The starting design is an 87-residue minibinder that rests its first and fourth helices against a mostly helical face of its target, a type II toxin-antitoxin system RelE/ParE family toxin from Alcaligenaceae.

Target sequence: MLAVVWTDEALLDVQRLILFQLAHNGAEAVQDTAMGLFNFADGLPFNPRIWRQLKQFDGDVRRGLWSRYEIRYEIDDDTDELRVLRVFAQRENRST

Starting binder sequence: MKKKAIKALAILLSIAFDIMRNPNKPGSPSFDEMVEELVDESGISREKASEYVSEFIEATAGAKGKKFLKKAIEFVVKELKKEEEEQ

The predicted pose of the binder on its target:
Amino acid sequence: MLAVVWTDEALLDVQRLILFQLAHNGAEAVQDTAMGLFNFADGLPFNPRIWRQLKQFDGDVRRGLWSRYEIRYEIDDDTDELRVLRVFAQRENRST
Amino acid sequence: MKKKAIKALAILLSIAFDIMRNPNKPGSPSFDEMVEELVDESGISREKASEYVSEFIEATAGAKGKKFLKKAIEFVVKELKKEEEEQ
């Protein structure tokens, strides 16, 4: 069973996204977005390879979709981790 | 008033993420440091800031990592909903 680990970059992404929700959609949207993202990621270890691999990256990096969000994560069987690398809103400009 | 309270709660949310990202950082923000940041950045009264920080600490007491962050978000959302409903 892979342990879900959030990188610093992924946490900054979540912070940015929920502050956007606060500014535009209010408190309920903040809760729905944050808890939805956490719950989606927590579910990934049950079938970690269900989402398509992103072959432009080294390692087993995949892109999961939940609601309007893309979750980029890496599977590391050596450390027994599923690392959440980035979170984007769909149609958001991405650094990678 | 209402805008200051919403800003203060957004600052608390940001502090929670900072704590989550830096769990080994020497000196987690003290009660007084959090109160001063809320007052300085949002302009709410020191009494209201102290109330928010005290309740935030109580709501997140004993939790670590993701559980801490979830509890922090839940607290902030609860207080934001109160501000939204006082129309």

All structures and binding outcomes here are computed predictions, and none has been measured.

On binder helix 1, L13, F17, M20 and R21 lie along the target stretch from L11 to I18, and S14 hydrogen bonds to target Q15. On helix 4, L69, I73, V77 and L80 form a hydrophobic stripe that runs from target F38 to target A27 and L22. Charged residues border the stripe: binder K66 and K70 pair with target D42, and binder K81 with target E28. Each variant is made from the baseline, meaning the best design so far, and compared with it.

The first variant carries K66->I on helix 4, replacing a lysine that forms a salt bridge with target D42. The likely effect of this edit is that binding gets stronger. The isoleucine settles against target W6 and F38, while binder K81 loses a hydrogen bond to target Q31. Covering aromatic surface probably repays more than the salt bridge did, since charges at the edge of an interface are already well served by water. This variant becomes the baseline.

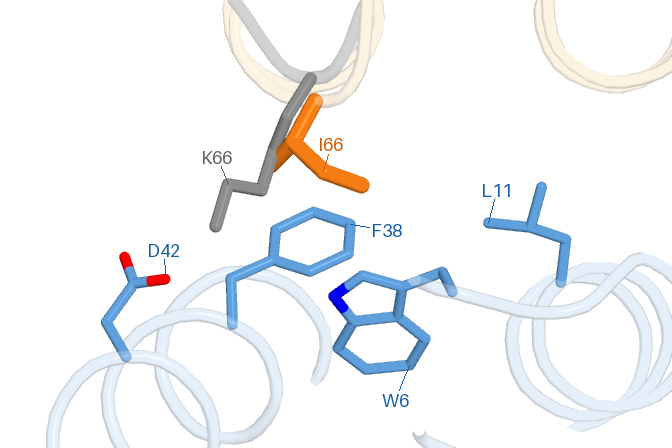
Binder K66->I is shown with the old side chain in gray, the new one in orange, and target W6, L11, F38 and D42 in blue. The close-ups each come from a single predicted structure, whose polar contacts are dashed; the text counts only contacts that most of the models share.

A61->K changes a binder loop residue that has no lasting contact with the target. According to the structural model, the edit leaves binding essentially unaffected. The lysine finds no partner either, which suggests that its charge is too far from the interface to matter. The baseline keeps A61.

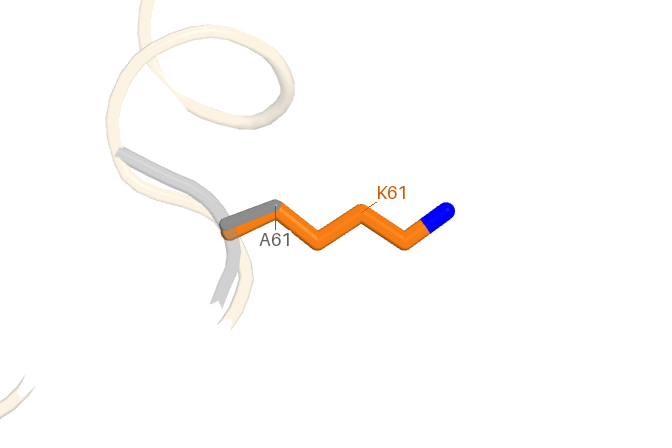
Binder A61->K is shown, with no target residue near enough to draw.

On helix 1, L13->M replaces a leucine that leans on target I18. Predicted affinity after the edit stands about level with that of the baseline. The longer methionine keeps target I18 and also reaches L19 and V30. The cost of holding a flexible side chain still may offset the added packing, so touching more of the target need not mean binding it better. The edit is not kept.

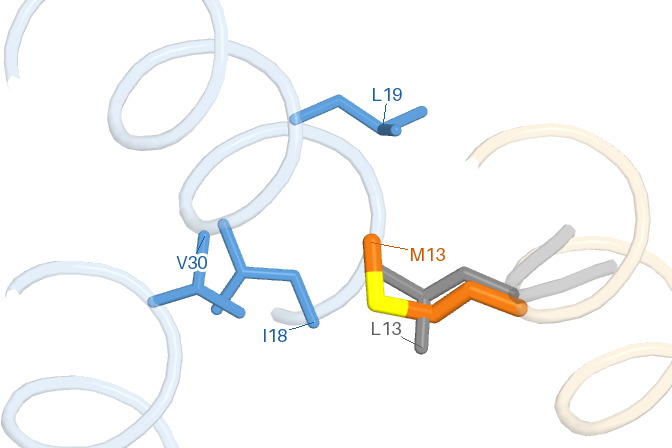
Binder L13->M appears beside target I18, L19 and V30.

The next variant combines I66->D and I73->L on helix 4. Binder I66 touches target W6 and F38, and I73 sits against target A34, M35 and F38. Binding is expected to get much weaker. The aspartate gives up the aromatic contacts and brings a negative charge close to target D42, while L73 keeps target A34 and F38 but misses M35. Binder L13 and E74 lose their packing too, although K81 regains its hydrogen bond. Charge repulsion is a plausible cause, but the leucine's share cannot be separated out. Both edits are dropped.

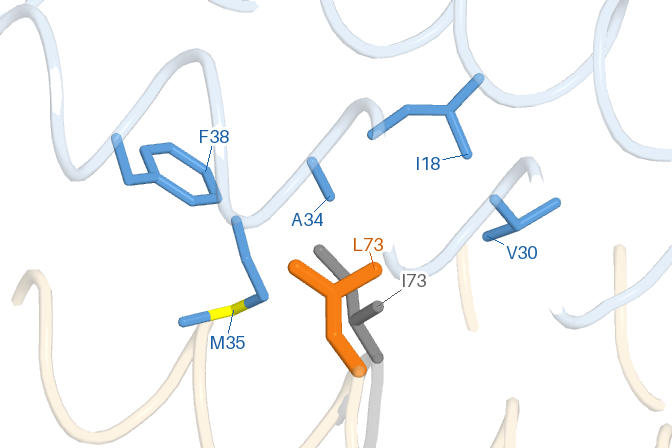
Binder I73->L is drawn among target I18, V30, A34, M35 and F38.

F17->S replaces the helix 1 phenylalanine whose ring lies among target L11, V14, Q15 and I18. In the model, this edit sharply decreases binding. Serine touches only target Q15, binder S14 loses its hydrogen bond, and R21 comes away from target D8 and L11. New contacts made by binder I6, L13 and I66 do not make up the difference. A small polar side chain probably leaves bare the hydrophobic surface that the ring covered. F17 stays.

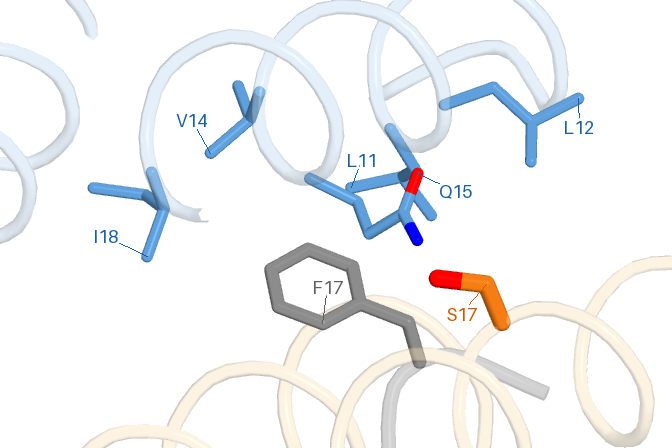
Binder F17->S is shown with target L11, L12, V14, Q15 and I18.

Back on helix 4, I73->W changes the isoleucine that meets target A34, M35 and F38. Computed affinity falls far below that of the baseline. The model cannot place the tryptophan reliably, so there are no new contacts to interpret. One reasonable inference is that the rigid indole is too large for a space that accommodates isoleucine. The baseline retains I73.

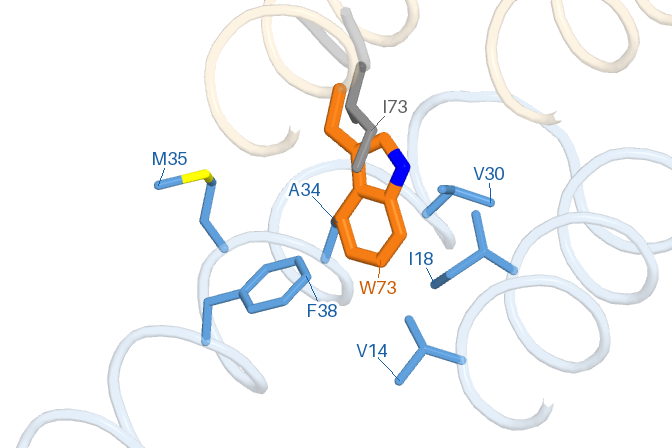
Binder I73->W appears with target V14, I18, V30, A34, M35 and F38.

E74->Q and K81->Y come together, also on helix 4. Binder E74 rests on target M35, and K81 lies against target E28 and forms a salt bridge with it. The likely effect is that binding gets neither stronger nor weaker. Glutamine still touches target M35, and tyrosine lies against target A27 and E28. Neither original charge seems essential, although opposing effects could be cancelling. The baseline is unchanged.

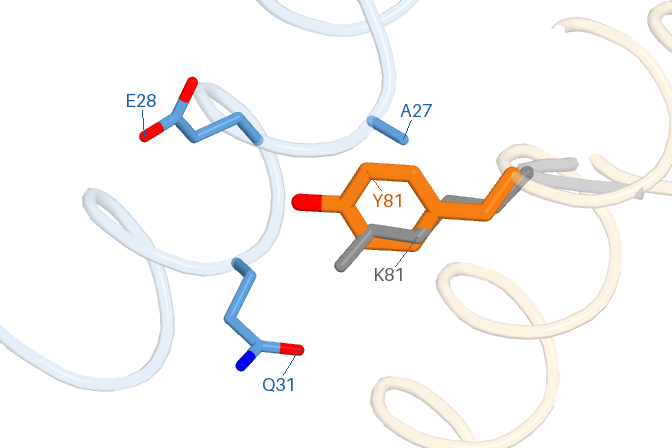
Binder K81->Y is drawn next to target A27, E28 and Q31.

Another pair is M20->I on helix 1 and E84->L on helix 4. Binder M20 touches target L11, while E84 contacts target A27 and hydrogen bonds to its backbone. According to the structural model, the pair decreases binding. I20 still reaches target L11, but L84 has no stable contact. Leucine's side chain cannot hydrogen bond, which may explain the loss, though the changed shape at position 20 could contribute. Neither edit is carried forward.

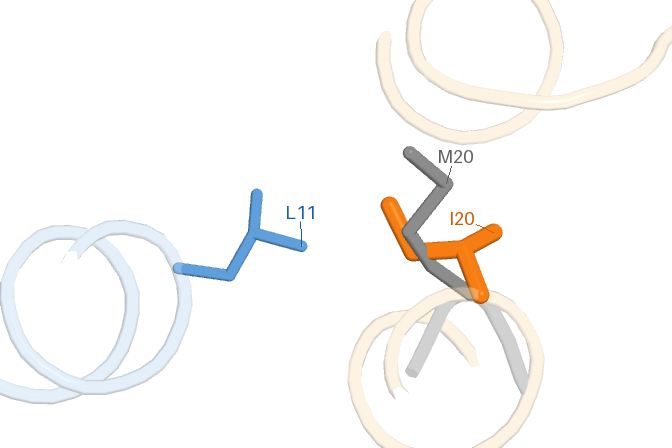
Binder M20->I is shown beside target L11.

L69->E puts a carboxylate on helix 4 in place of a leucine that lies against target F38. Predicted affinity stands far below the baseline's. The glutamate still touches target F38, so the contacts alone do not explain the result. Chemistry suggests a reason: a charged group pressed against a nonpolar ring sheds some of its water without gaining a countercharge. L69 remains.

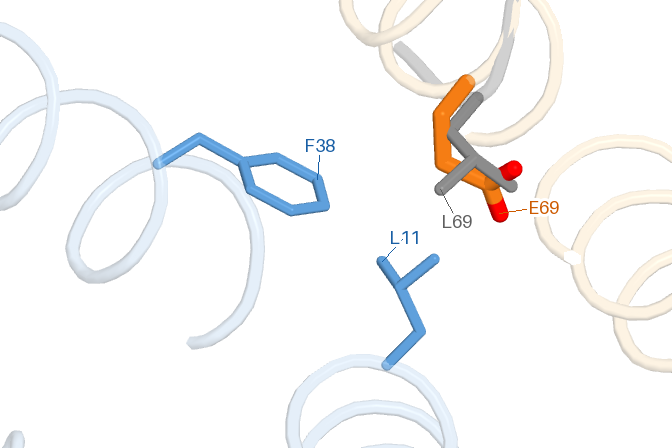
Binder L69->E appears with target L11 and F38.

F17->L is then paired with I66->V. The binder's phenylalanine covers target L11, V14, Q15 and I18, and its isoleucine meets target W6 and F38. The expected effect is much weaker binding. Valine keeps the isoleucine's partners, whereas L17 holds only target Q15, and binder L13 slips off target I18. The contacts point toward position 17 as the larger problem, though this variant does not isolate it. The pair is set aside.

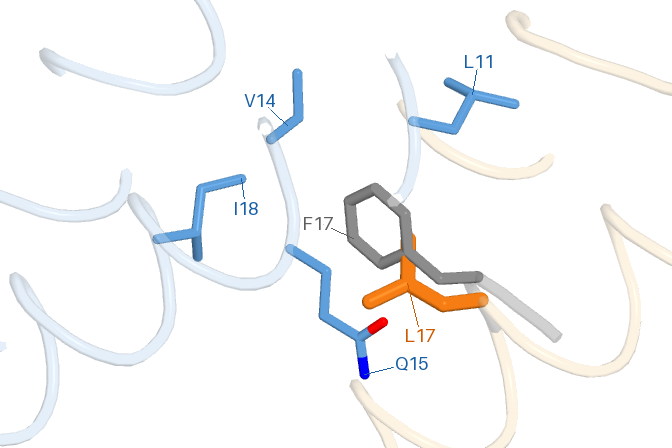
Binder F17->L is drawn with target L11, V14, Q15 and I18.

F17->V, made alone, exchanges the same ring, with its contacts to target L11, V14, Q15 and I18, for a short branched side chain. The model indicates that this decreases binding. Valine reaches only target Q15, and binder K81 regains its hydrogen bond to target Q31. The loss is milder than with serine, perhaps because valine is nonpolar, but hydrophobicity apparently cannot replace the ring's reach. The baseline again keeps F17.

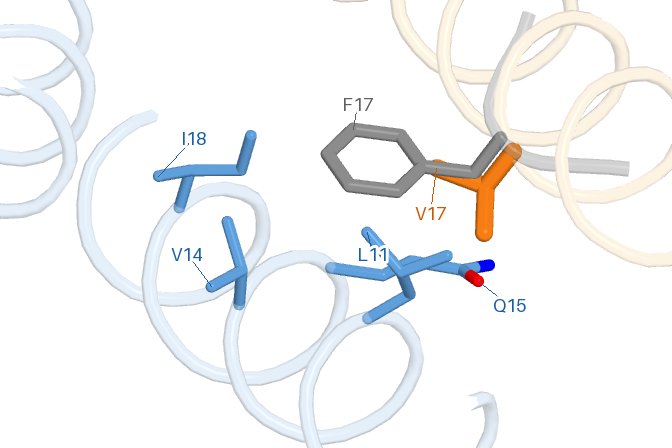
Binder F17->V is shown near target L11, V14, Q15 and I18.

I66->W and K81->N alter opposite ends of the helix 4 contact surface, where I66 touches target W6 and F38, and K81 pairs with target E28. Modelled affinity ends up far below that of the baseline. The tryptophan contacts target F38 but not W6, and the asparagine only grazes target A27. Binder K70 loses its hold on target F38 and D42, and S14 loses its hydrogen bond, while A10 gains contact with target L22. The bulky indole may be displacing nearby K70, though the lost salt bridge at position 81 could also count. Both edits are discarded.

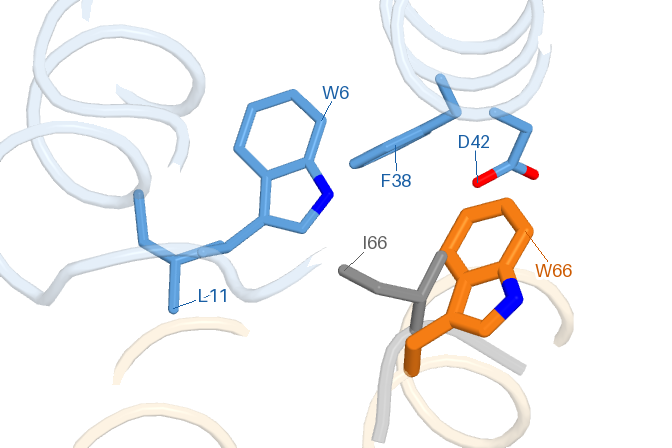
Binder I66->W appears among target W6, L11, F38 and D42.

F17->Y and R21->E sit one turn apart on helix 1. Binder F17 covers target L11, V14, Q15 and I18, and R21 lies along target D8, L11 and L12. The likely effect is that binding gets far weaker. Tyrosine contacts target L12 and Q15, and glutamate places its negative charge near target D8. Binder L13, I66 and L69 gain contacts, but S14 loses its hydrogen bond, and K70 and I73 leave target M35. A hydroxyl that is hard to bury and repulsion between the acids could each be responsible. The baseline takes neither edit.

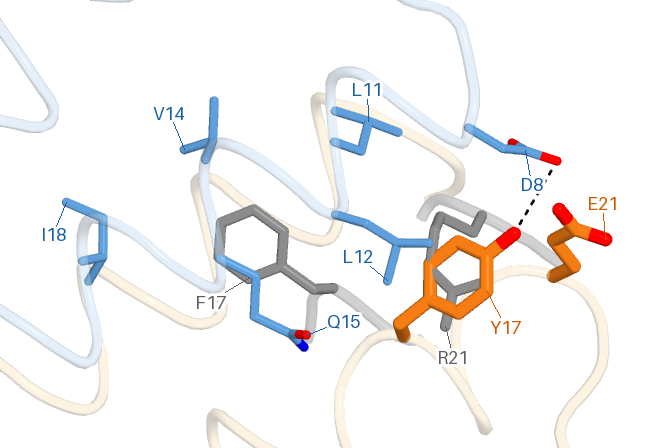
Binder F17->Y and R21->E are drawn with target D8, L11, L12, V14, Q15 and I18.

S28->P, in a binder loop, comes with V76->I on helix 4. Neither original residue makes persistent contact with the target. According to the model, the edits leave binding about where it was. The proline and isoleucine also stay clear of the target, which probably accounts for the lack of effect. They are not kept.

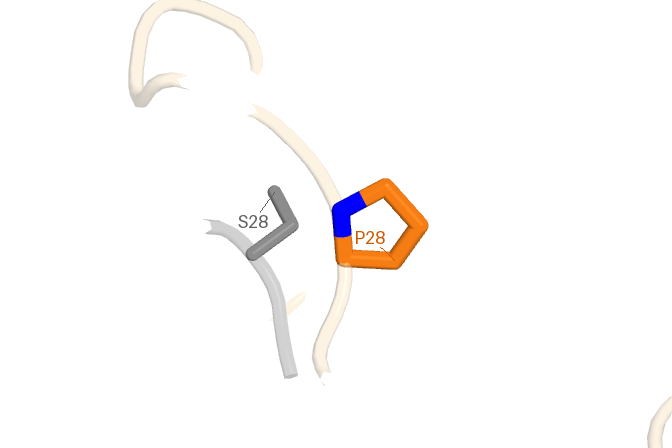
Binder S28->P is shown without target residues, as none lies close enough.

A10->F enlarges a helix 1 alanine that just brushes target L19 and L22. Predicted affinity after the edit stands below that of the baseline. The ring does rest on target L22, but farther along the helix, binder R21 loses contact with target D8. A large group in a narrow gap may nudge the helix out of its preferred position. A10 is retained.

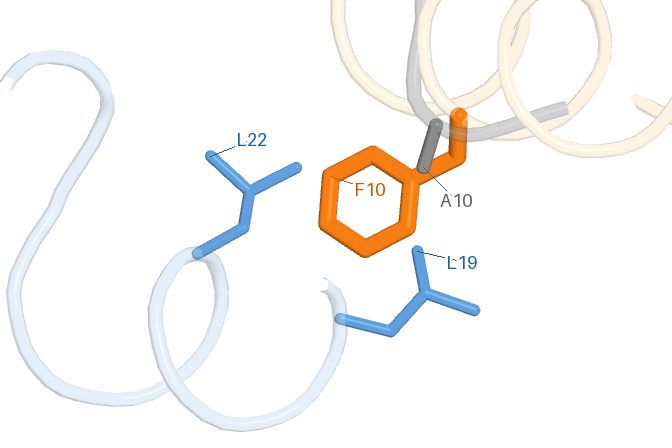
Binder A10->F appears beside target L19 and L22.

L13->V and M20->A both shorten side chains on helix 1, where L13 touches target I18 and M20 touches target L11. The expected effect is that binding gets stronger. Valine contacts target L19 instead, and A20 has no regular partner. Elsewhere, binder A10 now meets target L22, and K81 meets target A27. Smaller side chains may let the helix seat more snugly, but neither edit is tested alone, so the credit belongs to the pair. This variant becomes the baseline.

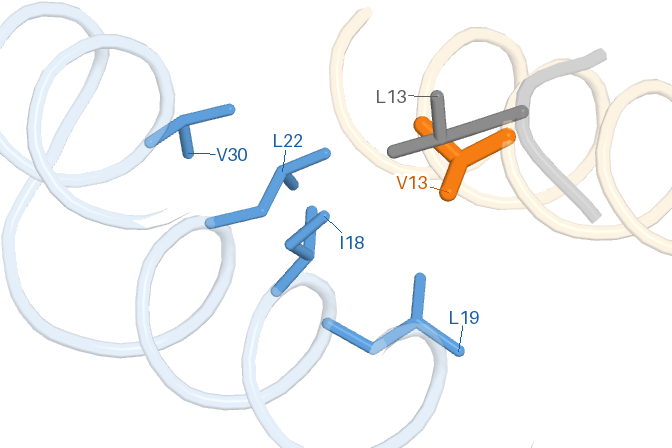
Binder L13->V is drawn with target I18, L19, L22 and V30.

The best design overall therefore carries L13->V, M20->A and K66->I. It is predicted to bind more strongly than the starting design, and its interface is modelled with confidence.

Final binder sequence: MKKKAIKALAILVSIAFDIARNPNKPGSPSFDEMVEELVDESGISREKASEYVSEFIEATAGAKGIKFLKKAIEFVVKELKKEEEEQ

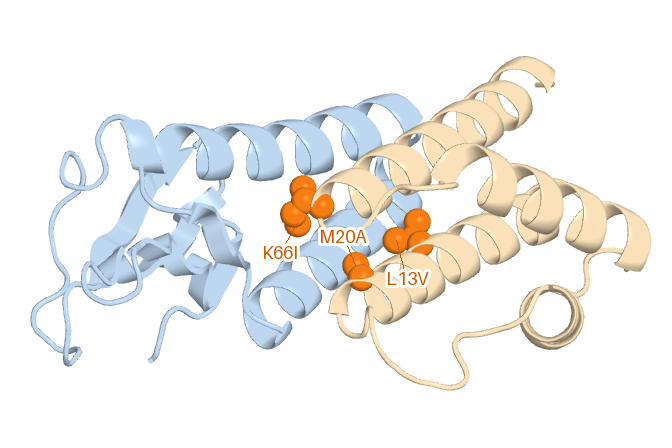
The whole final complex is shown with the target in pale blue, the binder in pale orange, and the side chains from L13->V, M20->A and K66->I as orange spheres.

For this target, the predictions favor hydrophobic side chains of well-matched size. On binder helix 1, position 17 is best served by phenylalanine, which spans target L11, V14, Q15 and I18; every variant that replaces it fares worse. Around that ring, the model prefers modest side chains: alanine over phenylalanine at 10, and valine at 13 together with alanine at 20. On helix 4, it favors isoleucine at 66 against target W6 and F38, leucine at 69 against target F38, and isoleucine at 73 against target A34, M35 and F38. Binder V77 and L80 extend this stripe but are never varied.

The favored design also keeps polar links from binder S14 to target Q15, from K70 to target D42, and from E84 to the backbone of target A27, though their individual worth is untested. Edits away from the interface make little predicted difference. The predictions argue against shrinking binder position 17, putting a large aromatic residue at 10 or 73, and placing an acid at 69. Less certainly, because the evidence comes from paired edits, they also discourage tryptophan at 66 and negative charge at 21 or 66, where it would face target D8 or D42.